Tuning a nanobody against a phage head-tail adaptor

Exposed strands pose a mixed chemical problem: greasy side chains lie among charged ones and open backbone groups, and a binder must cover the former without leaving the latter short of partners. A nanobody faced such a site on the phage head-tail adaptor from Hyphomicrobiales. All structures and binding effects here were computed, not measured.

Target sequence: MRGAVPPVGTLRDRVQLQRRDMALMPDGGHETLFLPITSVWARVRSRSARIMREGDGRAATSTHAVVLRFRKDLKPGDRIVYRGRALEIVEAEDLNGRRAYLSCLCAETAMVG

Starting nanobody: EVQVVESGGGLVQPGGSLRLSCAASGFTVPFSELAVGWYRQAPGNQHERVAIIVKNGITVYPDSVKGRFTISRDNAKNTGYLQMNSLKSEDTAVYYCATYDIENGRIKGVYWGQGTQVTVSS

Predicted complex (target, then binder):
């Protein structure tokens, strides 16, 4: 299935890009941290949510399609923050192979009811 | 040799304020290229990062201190700062400055100070 190229001017969602990295702690252990890279314009669209049991509660995992101008520095495990929500990049793909746009499939998990 | 030295800790009443300083020297790159973070550790607890500022000025805070703590830097003085307002007893900890040498978007090294004590008590 081909990804759709966004219409001109539809990158209107402000997002912050964050790189996952590791820092050595004084006790010899490692901490995962997410370093802010920059903020960019993107198009964020929710795709689906699945509800799963987590102990006595339920959790929803939402997927989001995030399209932004092409860049090489985003990898699975990096994060896109949108309106305070952390969206983990699962896959990043050059949309239609033209190096114009990057399409990111992102996951977000939230507890429900 | 790389040196990171914190200062500005002390005893303060609840609701009070302190400003911590982090003087960095001995790096082969300009201070402006570093990221600066502040961590704290209370007895029996693991380190908690309370602020980070990267070279382009973006800052990140956990919810526990957001709105009360502000990280900043003065690149001309090779110094980072943590302004702590509306202090609570649970903010009592040793505060550590961490400096991050980042090349090509990757952490190449993390350098820690010896810590400065902050005590919030009546």

Numbering runs sequentially along each chain and follows no antibody scheme. Every edit was to the nanobody. Each mutant was built on and compared with the reference, the best design so far, initially the starting nanobody.

1. N56I+I107Y changed N56 in CDR2, which hydrogen-bonded to the backbone of target I37, and I107 in CDR3, which lay against target D21, L33 and L35 and bonded to D21 through its own backbone. Once these edits were introduced, the nanobody became a far weaker binder in prediction. It could not be placed reliably, so no contacts explained the loss.

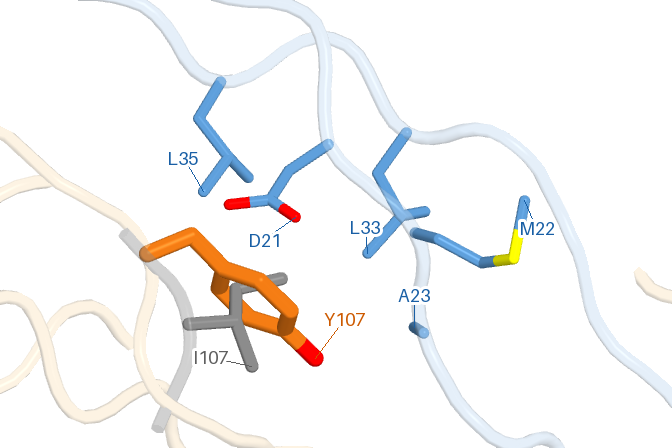
I107Y near target D21, L33 and L35, with the old side chain gray, the new one orange and target residues blue. Dashes in these pictures mark polar contacts in a single prediction; a bond that most other predictions lack is treated as absent in the text.

2. R106I+I107T removed a CDR3 positive charge near target R19 and K75, themselves positive, and put threonine where I107 met the target leucines. My read on this pair was a probable large loss in predicted affinity. The model found no dependable binding arrangement. Any relief from charge repulsion may have been outweighed by lost hydrophobic surface at 107.

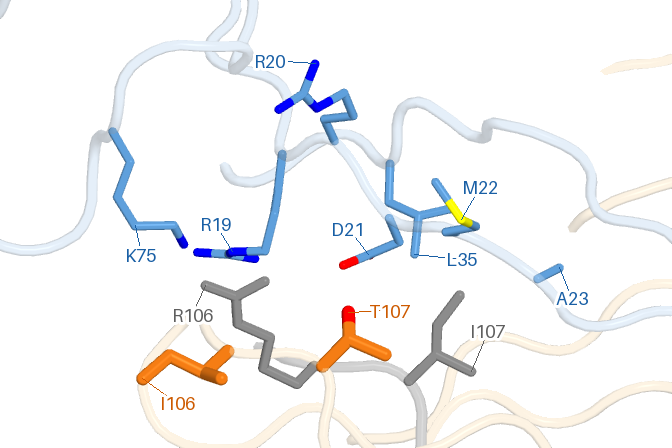
R106I+I107T beside target R19, D21, L35 and K75.

3. V54L+N56D lengthened the CDR2 valine resting on target P36 and put an acid in place of the asparagine bonded to target I37. When both were applied, predicted binding went down. The mutant's position on the target was uncertain, which left the cause open.

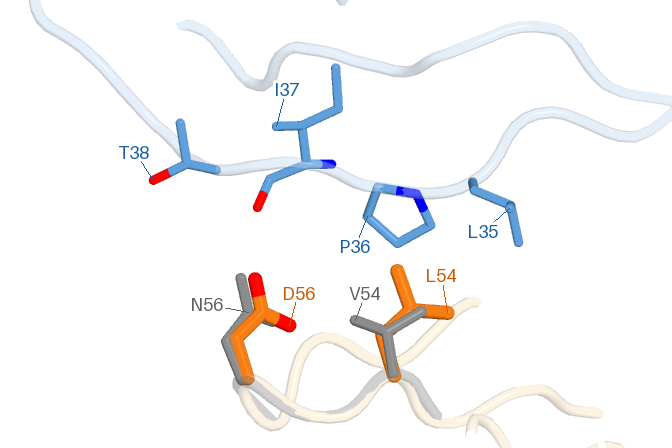
V54L+N56D laid onto the earlier design's pose, near target P36, I37 and T38.

4. V54F+G105H placed rings at V54, over target P36, and at CDR3 residue G105, whose backbone hydrogen-bonded to target R19. For this mutant, predicted affinity rose sharply, and it became the reference. F54 covered target L35 as well as P36, while H105 bonded to the backbone of P36 and leaned on target I37. Binder I107 also reached target A23, although the N56 bond disappeared, as did the contacts of binder I58 with target T38 and binder V60 with target P36. Fuller coverage of this strand probably outweighed those losses, but neither edit was tested alone.

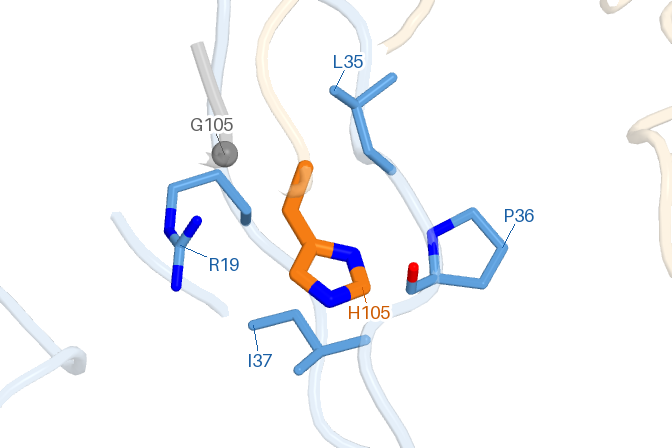
G105H with target R19, L35, P36 and I37.

5. F54I+I107W exchanged the ring over target L35 and P36 for isoleucine and put tryptophan at I107, among target D21, A23, L33 and L35. For this pair, computed binding was far lower. No trustworthy complex emerged, though crowding by the much larger indole was a plausible cause.

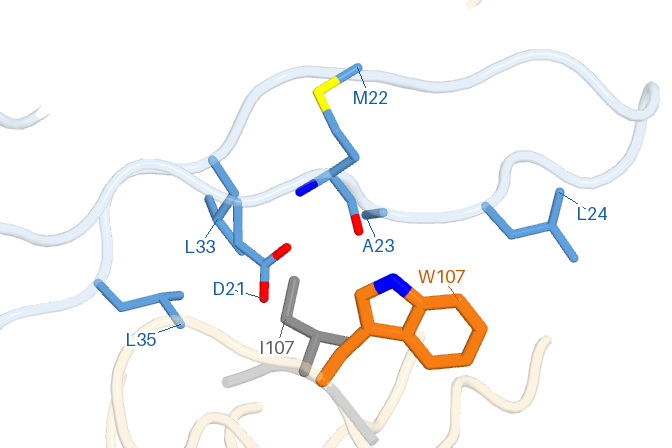
I107W laid onto the earlier design's pose, among target D21, A23, L33 and L35.

6. I107H+V110I brought a polar ring to the same I107 site and enlarged V110, a CDR3 residue touching target A23. Once they were introduced, the nanobody was predicted to be a much weaker binder. Its placement was unresolved. Histidine may have suited the target leucines poorly, and the extra bulk at 110 could also have contributed.

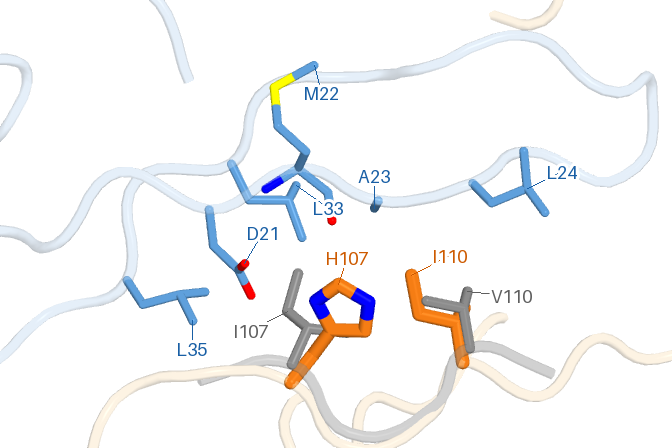
I107H+V110I near target D21, A23, L24 and L33.

7. F54I+H105V put branched aliphatic residues at F54, over target L35 and P36, and H105, which bonded to P36 and touched target I37. I read the prediction as probably no real difference, and the reference stood. I54 kept only P36, while V105 made a backbone hydrogen bond to target R19 and nestled against R19, L35 and I37. Binder I107 lost L35, and binder V110 lost target A23. The valine's new contacts may have offset these losses.

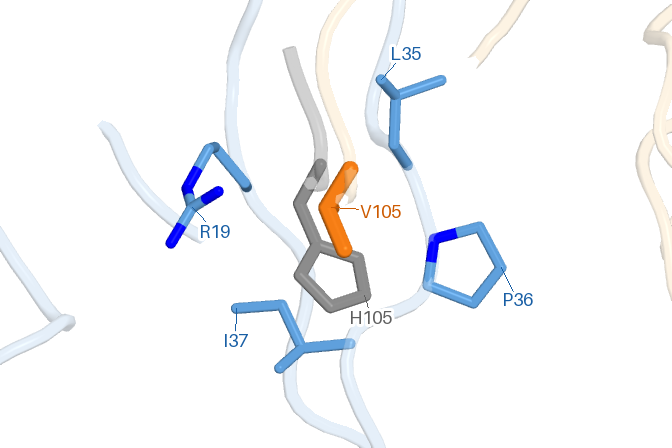
H105V with target R19, L35, P36 and I37.

8. F54D+I107L set an acid where F54 covered target L35 and P36, and moved the branch point of I107 beside target A23, L33 and L35. With both applied, modelled binding went down steeply. There was no reliable structure to inspect. A carboxylate is costly to bury against nonpolar groups, but leucine's different shape could have mattered as well.

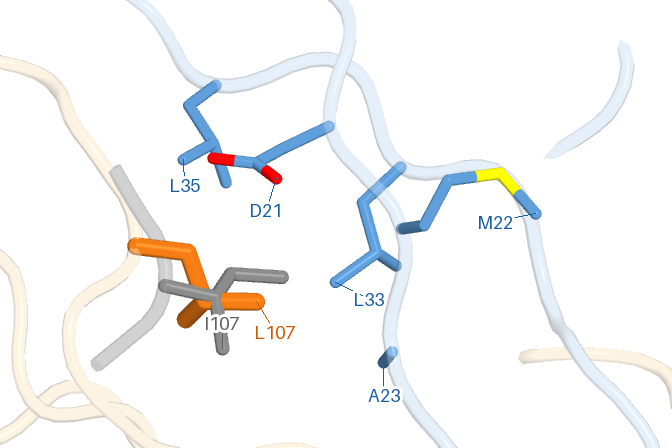
I107L near target D21, A23, L33 and L35.

9. Y100R+I107T replaced the CDR3 tyrosine lying on target L33 and the isoleucine spanning target D21, A23, L33 and L35. For this mutant, predicted affinity fell far below the reference. R100 kept L33 and formed a salt bridge with target E31. T107 kept the backbone bond to D21 and added a side-chain bond, but its packing vanished, and binder V110 left A23. New polar links apparently could not repay the lost hydrophobic contact.

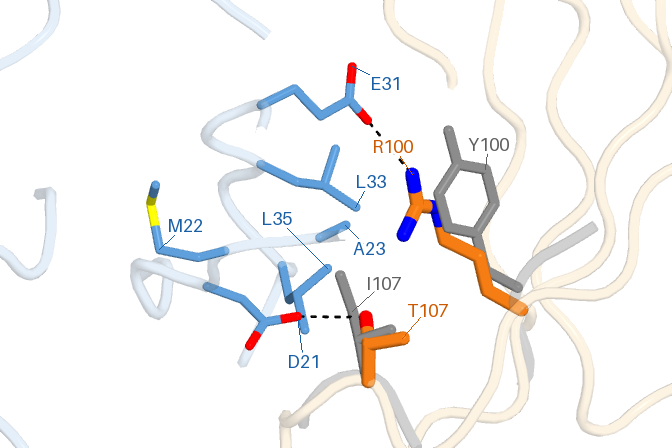
Y100R+I107T with target D21, E31, L33 and L35.

10. I58Y+Y100F enlarged I58, a CDR2 residue against target P36, and removed the hydroxyl from Y100, on target L33. For these edits, predicted binding was steady, and neither was kept. Y58 touched target Q16 and P36 and hydrogen-bonded to target Q18, while F100 met target A23 and L33. Binder R49 gained a bond to the backbone of target T32. The added contacts brought no evident benefit, perhaps because exposed hydrogen bonds merely replace bonds to water.

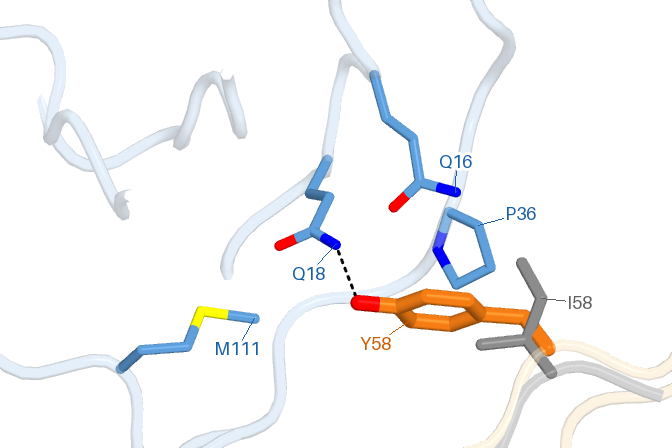
I58Y beside target Q16, Q18 and P36.

11. F54L+I102V trimmed F54, over target L35 and P36, and CDR3 residue I102, which also rested on L35. Once both were introduced, the nanobody became a far weaker binder in the model. L54 held only P36, V102 just grazed L35, and binder H47 lost target P26. Uncovering L35 from both loops at once was the likely cost.

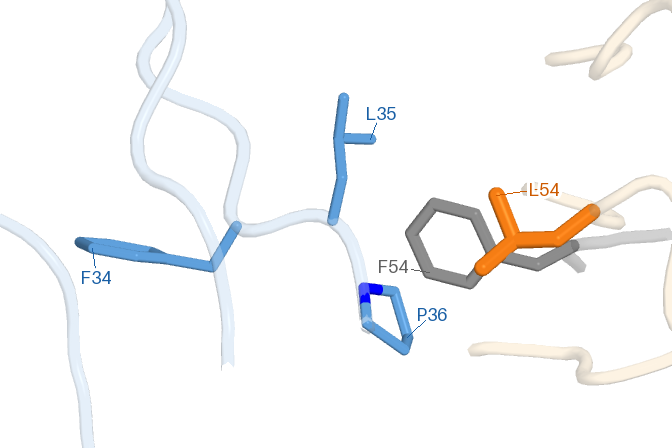
F54L with target F34, L35 and P36.

12. F54I+I107L removed the ring from target L35 and P36 and swapped I107, against target D21, A23, L33 and L35, for its isomer. My read was a probable large drop in computed affinity. The complex could not be modelled with confidence. Because F54I had been tolerated alongside H105V, suspicion fell on leucine's shape at 107, although V105 might have masked a cost of F54I.

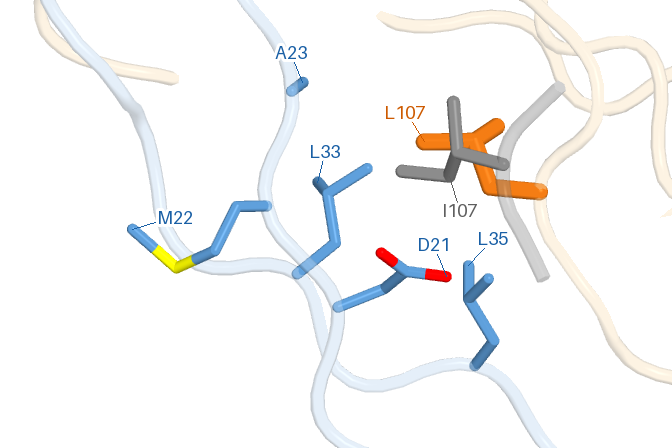
I107L among target D21, M22, A23, L33 and L35.

13. I102Y+I107F put aromatic rings in place of two isoleucines that shared target L35. When they were applied, expected binding went down markedly. The nanobody shifted, and Y102 only brushed L35, though F107 retained the backbone bond to target D21 and the isoleucine's packing partners. The rings probably could not fit without displacing the loop.

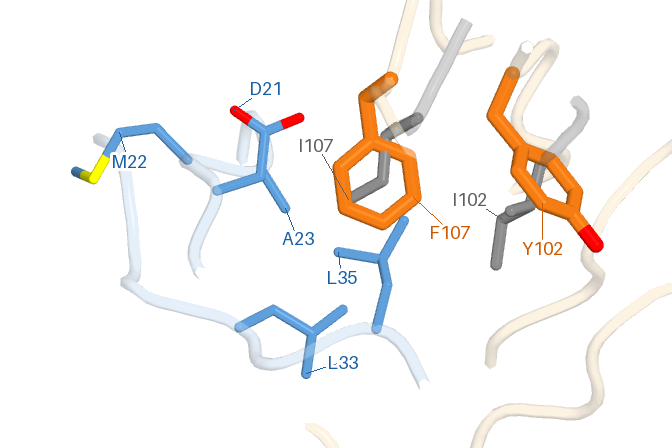
I102Y+I107F near target D21, A23, L33 and L35.

14. Y100I+V110T shrank the tyrosine on target L33 and made the valine on target A23 more polar. For this mutant, predicted affinity stayed level with the reference, which was retained. I100 scarcely reached L33, and T110 only skimmed target A23 and L24. The original contacts at these positions therefore seemed to contribute little.

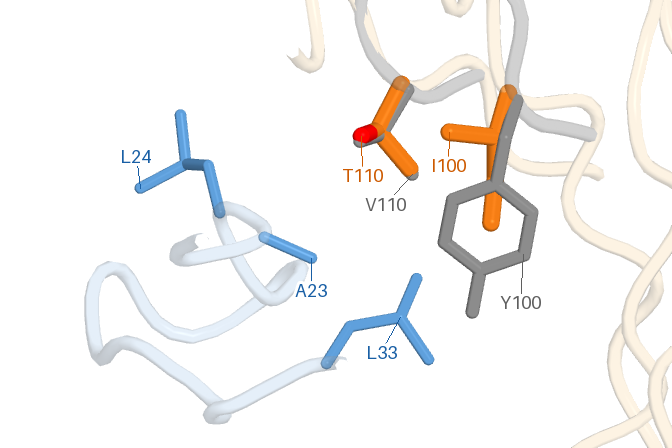
Y100I+V110T with target A23, L24 and L33.

15. I52W+H105Y enlarged I52, a CDR2 residue on target L33, and H105, which bonded to the backbone of target P36 and touched I37. For this pair, modelled binding was lower. W52 reached target L33 and L35, and Y105 lay against target R19, P36 and I37 without the hydrogen bond. Binder I107 lost target A23. The V105 mutant had given up the same bond without a net penalty, so excess bulk or the lack of a replacement bond was a likelier explanation.

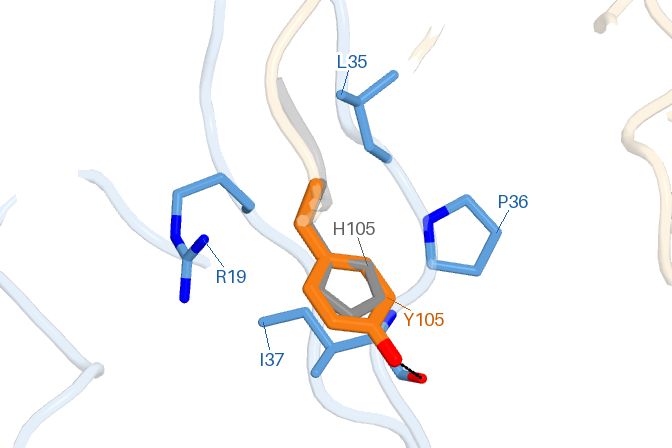
H105Y beside target R19, P36 and I37.

16. Y100W+I102V widened the ring on target L33 and shortened the isoleucine on target L35. Once these were introduced, the nanobody was expected to bind far more weakly. It sat differently on the target, with W100 on target M25 and P26 and V102 lacking any lasting contact. The indole may have favored another patch as the hold on L35 loosened.

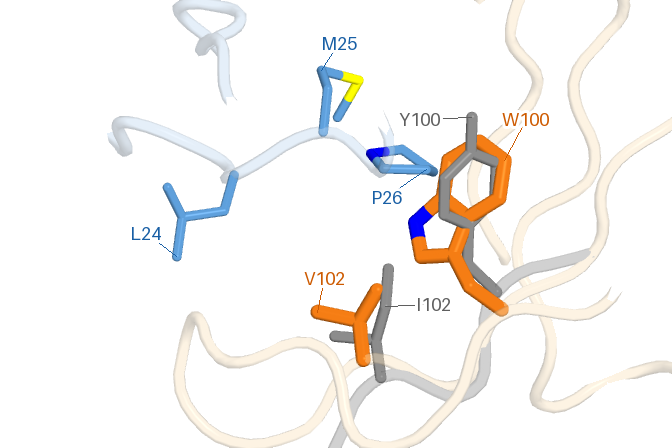
Y100W+I102V with the old binder laid onto the new pose, near target L24, M25 and P26.

17. I58D+Y100I put an acid at I58, against target P36, and isoleucine at Y100, against target L33. I read this as a probable gain in predicted affinity, and the mutant became the reference. D58 hydrogen-bonded to target Q16, while I100 made only glancing contact with L33. Y100I had already appeared in a neutral pair, which pointed toward the aspartate and its polar partner, though no mutant isolated it.

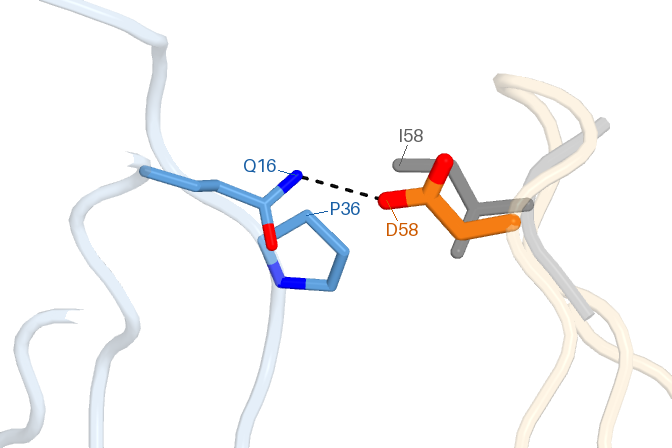
I58D with target Q16 and P36.

18. F54S+N56T replaced the ring over target L35 and P36 with serine and altered N56, by then only grazing target Q16 and P36. With these applied, predicted binding went down greatly. S54 still met P36, and T56 lightly touched target I37 and T38. The nanobody slid, bringing its I52 onto L35 and P36. Its Y39 and R49 lost their packing on target E31, and R49 traded that salt bridge for a bond to the backbone of target G113. Losing hydrophobic bulk at 54 may have unseated these distant framework contacts.

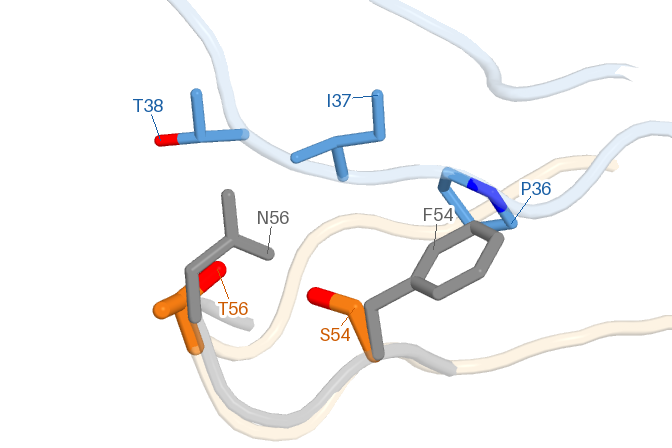
F54S+N56T with the old binder laid onto the new pose, near target P36, I37 and T38.

19. K55R+E103V changed a CDR2 lysine and a CDR3 glutamate, neither in sustained contact with the target. For this pair, computed binding was steady, and the reference stood. R55 and V103 found no lasting partners either, which probably explained the indifference.

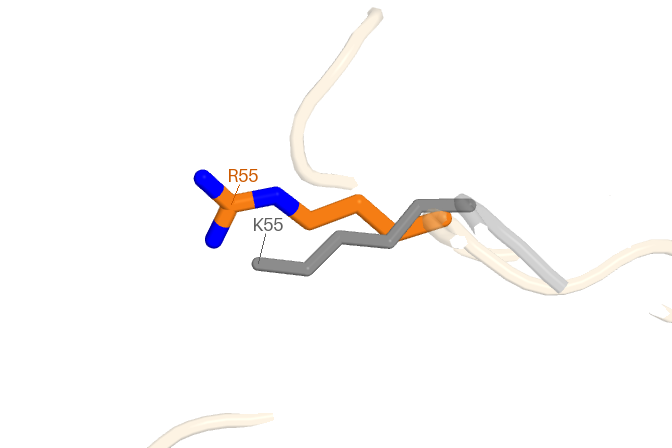
K55R, with no target residue close enough to be drawn.

The best design overall was mutant 17, carrying V54F+I58D+Y100I+G105H. It was predicted to bind far better than the starting nanobody, and its interface was modelled with confidence.

Final nanobody: EVQVVESGGGLVQPGGSLRLSCAASGFTVPFSELAVGWYRQAPGNQHERVAIIFKNGDTVYPDSVKGRFTISRDNAKNTGYLQMNSLKSEDTAVYYCATIDIENHRIKGVYWGQGTQVTVSS

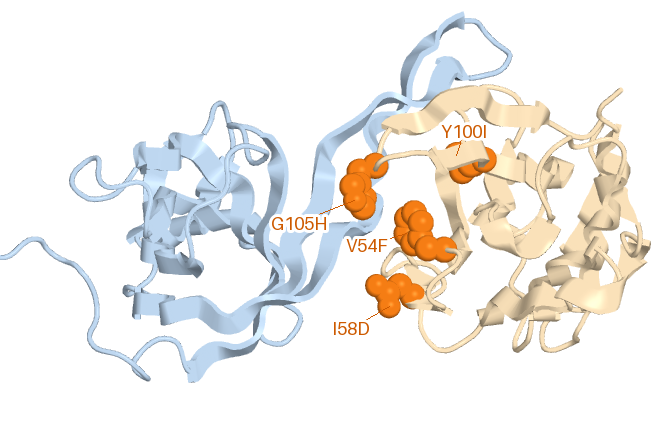
The whole final complex, with the target pale blue, the binder pale orange and side chains that differ from the start as orange spheres.

The predictions favored a closely fitted hydrophobic cover for target L33, L35 and P36, supplied by binder I52, F54, I102 and I107. Isoleucine looked especially important at 107, where the backbone also bonded to target D21. Every mutant that replaced it fared far worse, as did those replacing I102, although each carried a second edit. Position 54 appeared to suit a sizeable hydrophobic residue, with phenylalanine spanning L35 and P36 and isoleucine tolerated only alongside V105.

Around that core, the models favored histidine or valine at binder position 105, against target I37, and aspartate at 58, facing target Q16. In the nanobody framework, which was never edited, Y39, H47 and W112 gathered around target M25, and R49 paired with target E31. Binder position 100 accepted tyrosine, phenylalanine or isoleucine, while 55 and 103 seemed indifferent to the edits tried.

The predictions argued against polar, aromatic or differently branched residues at 107, small polar residues at 54, and any combination that stripped the cover from target L35. Tryptophan at binder position 52 or 100 likewise appeared only in losing pairs. Extra hydrogen bonds or salt bridges did not appear to make up for a poorer hydrophobic fit.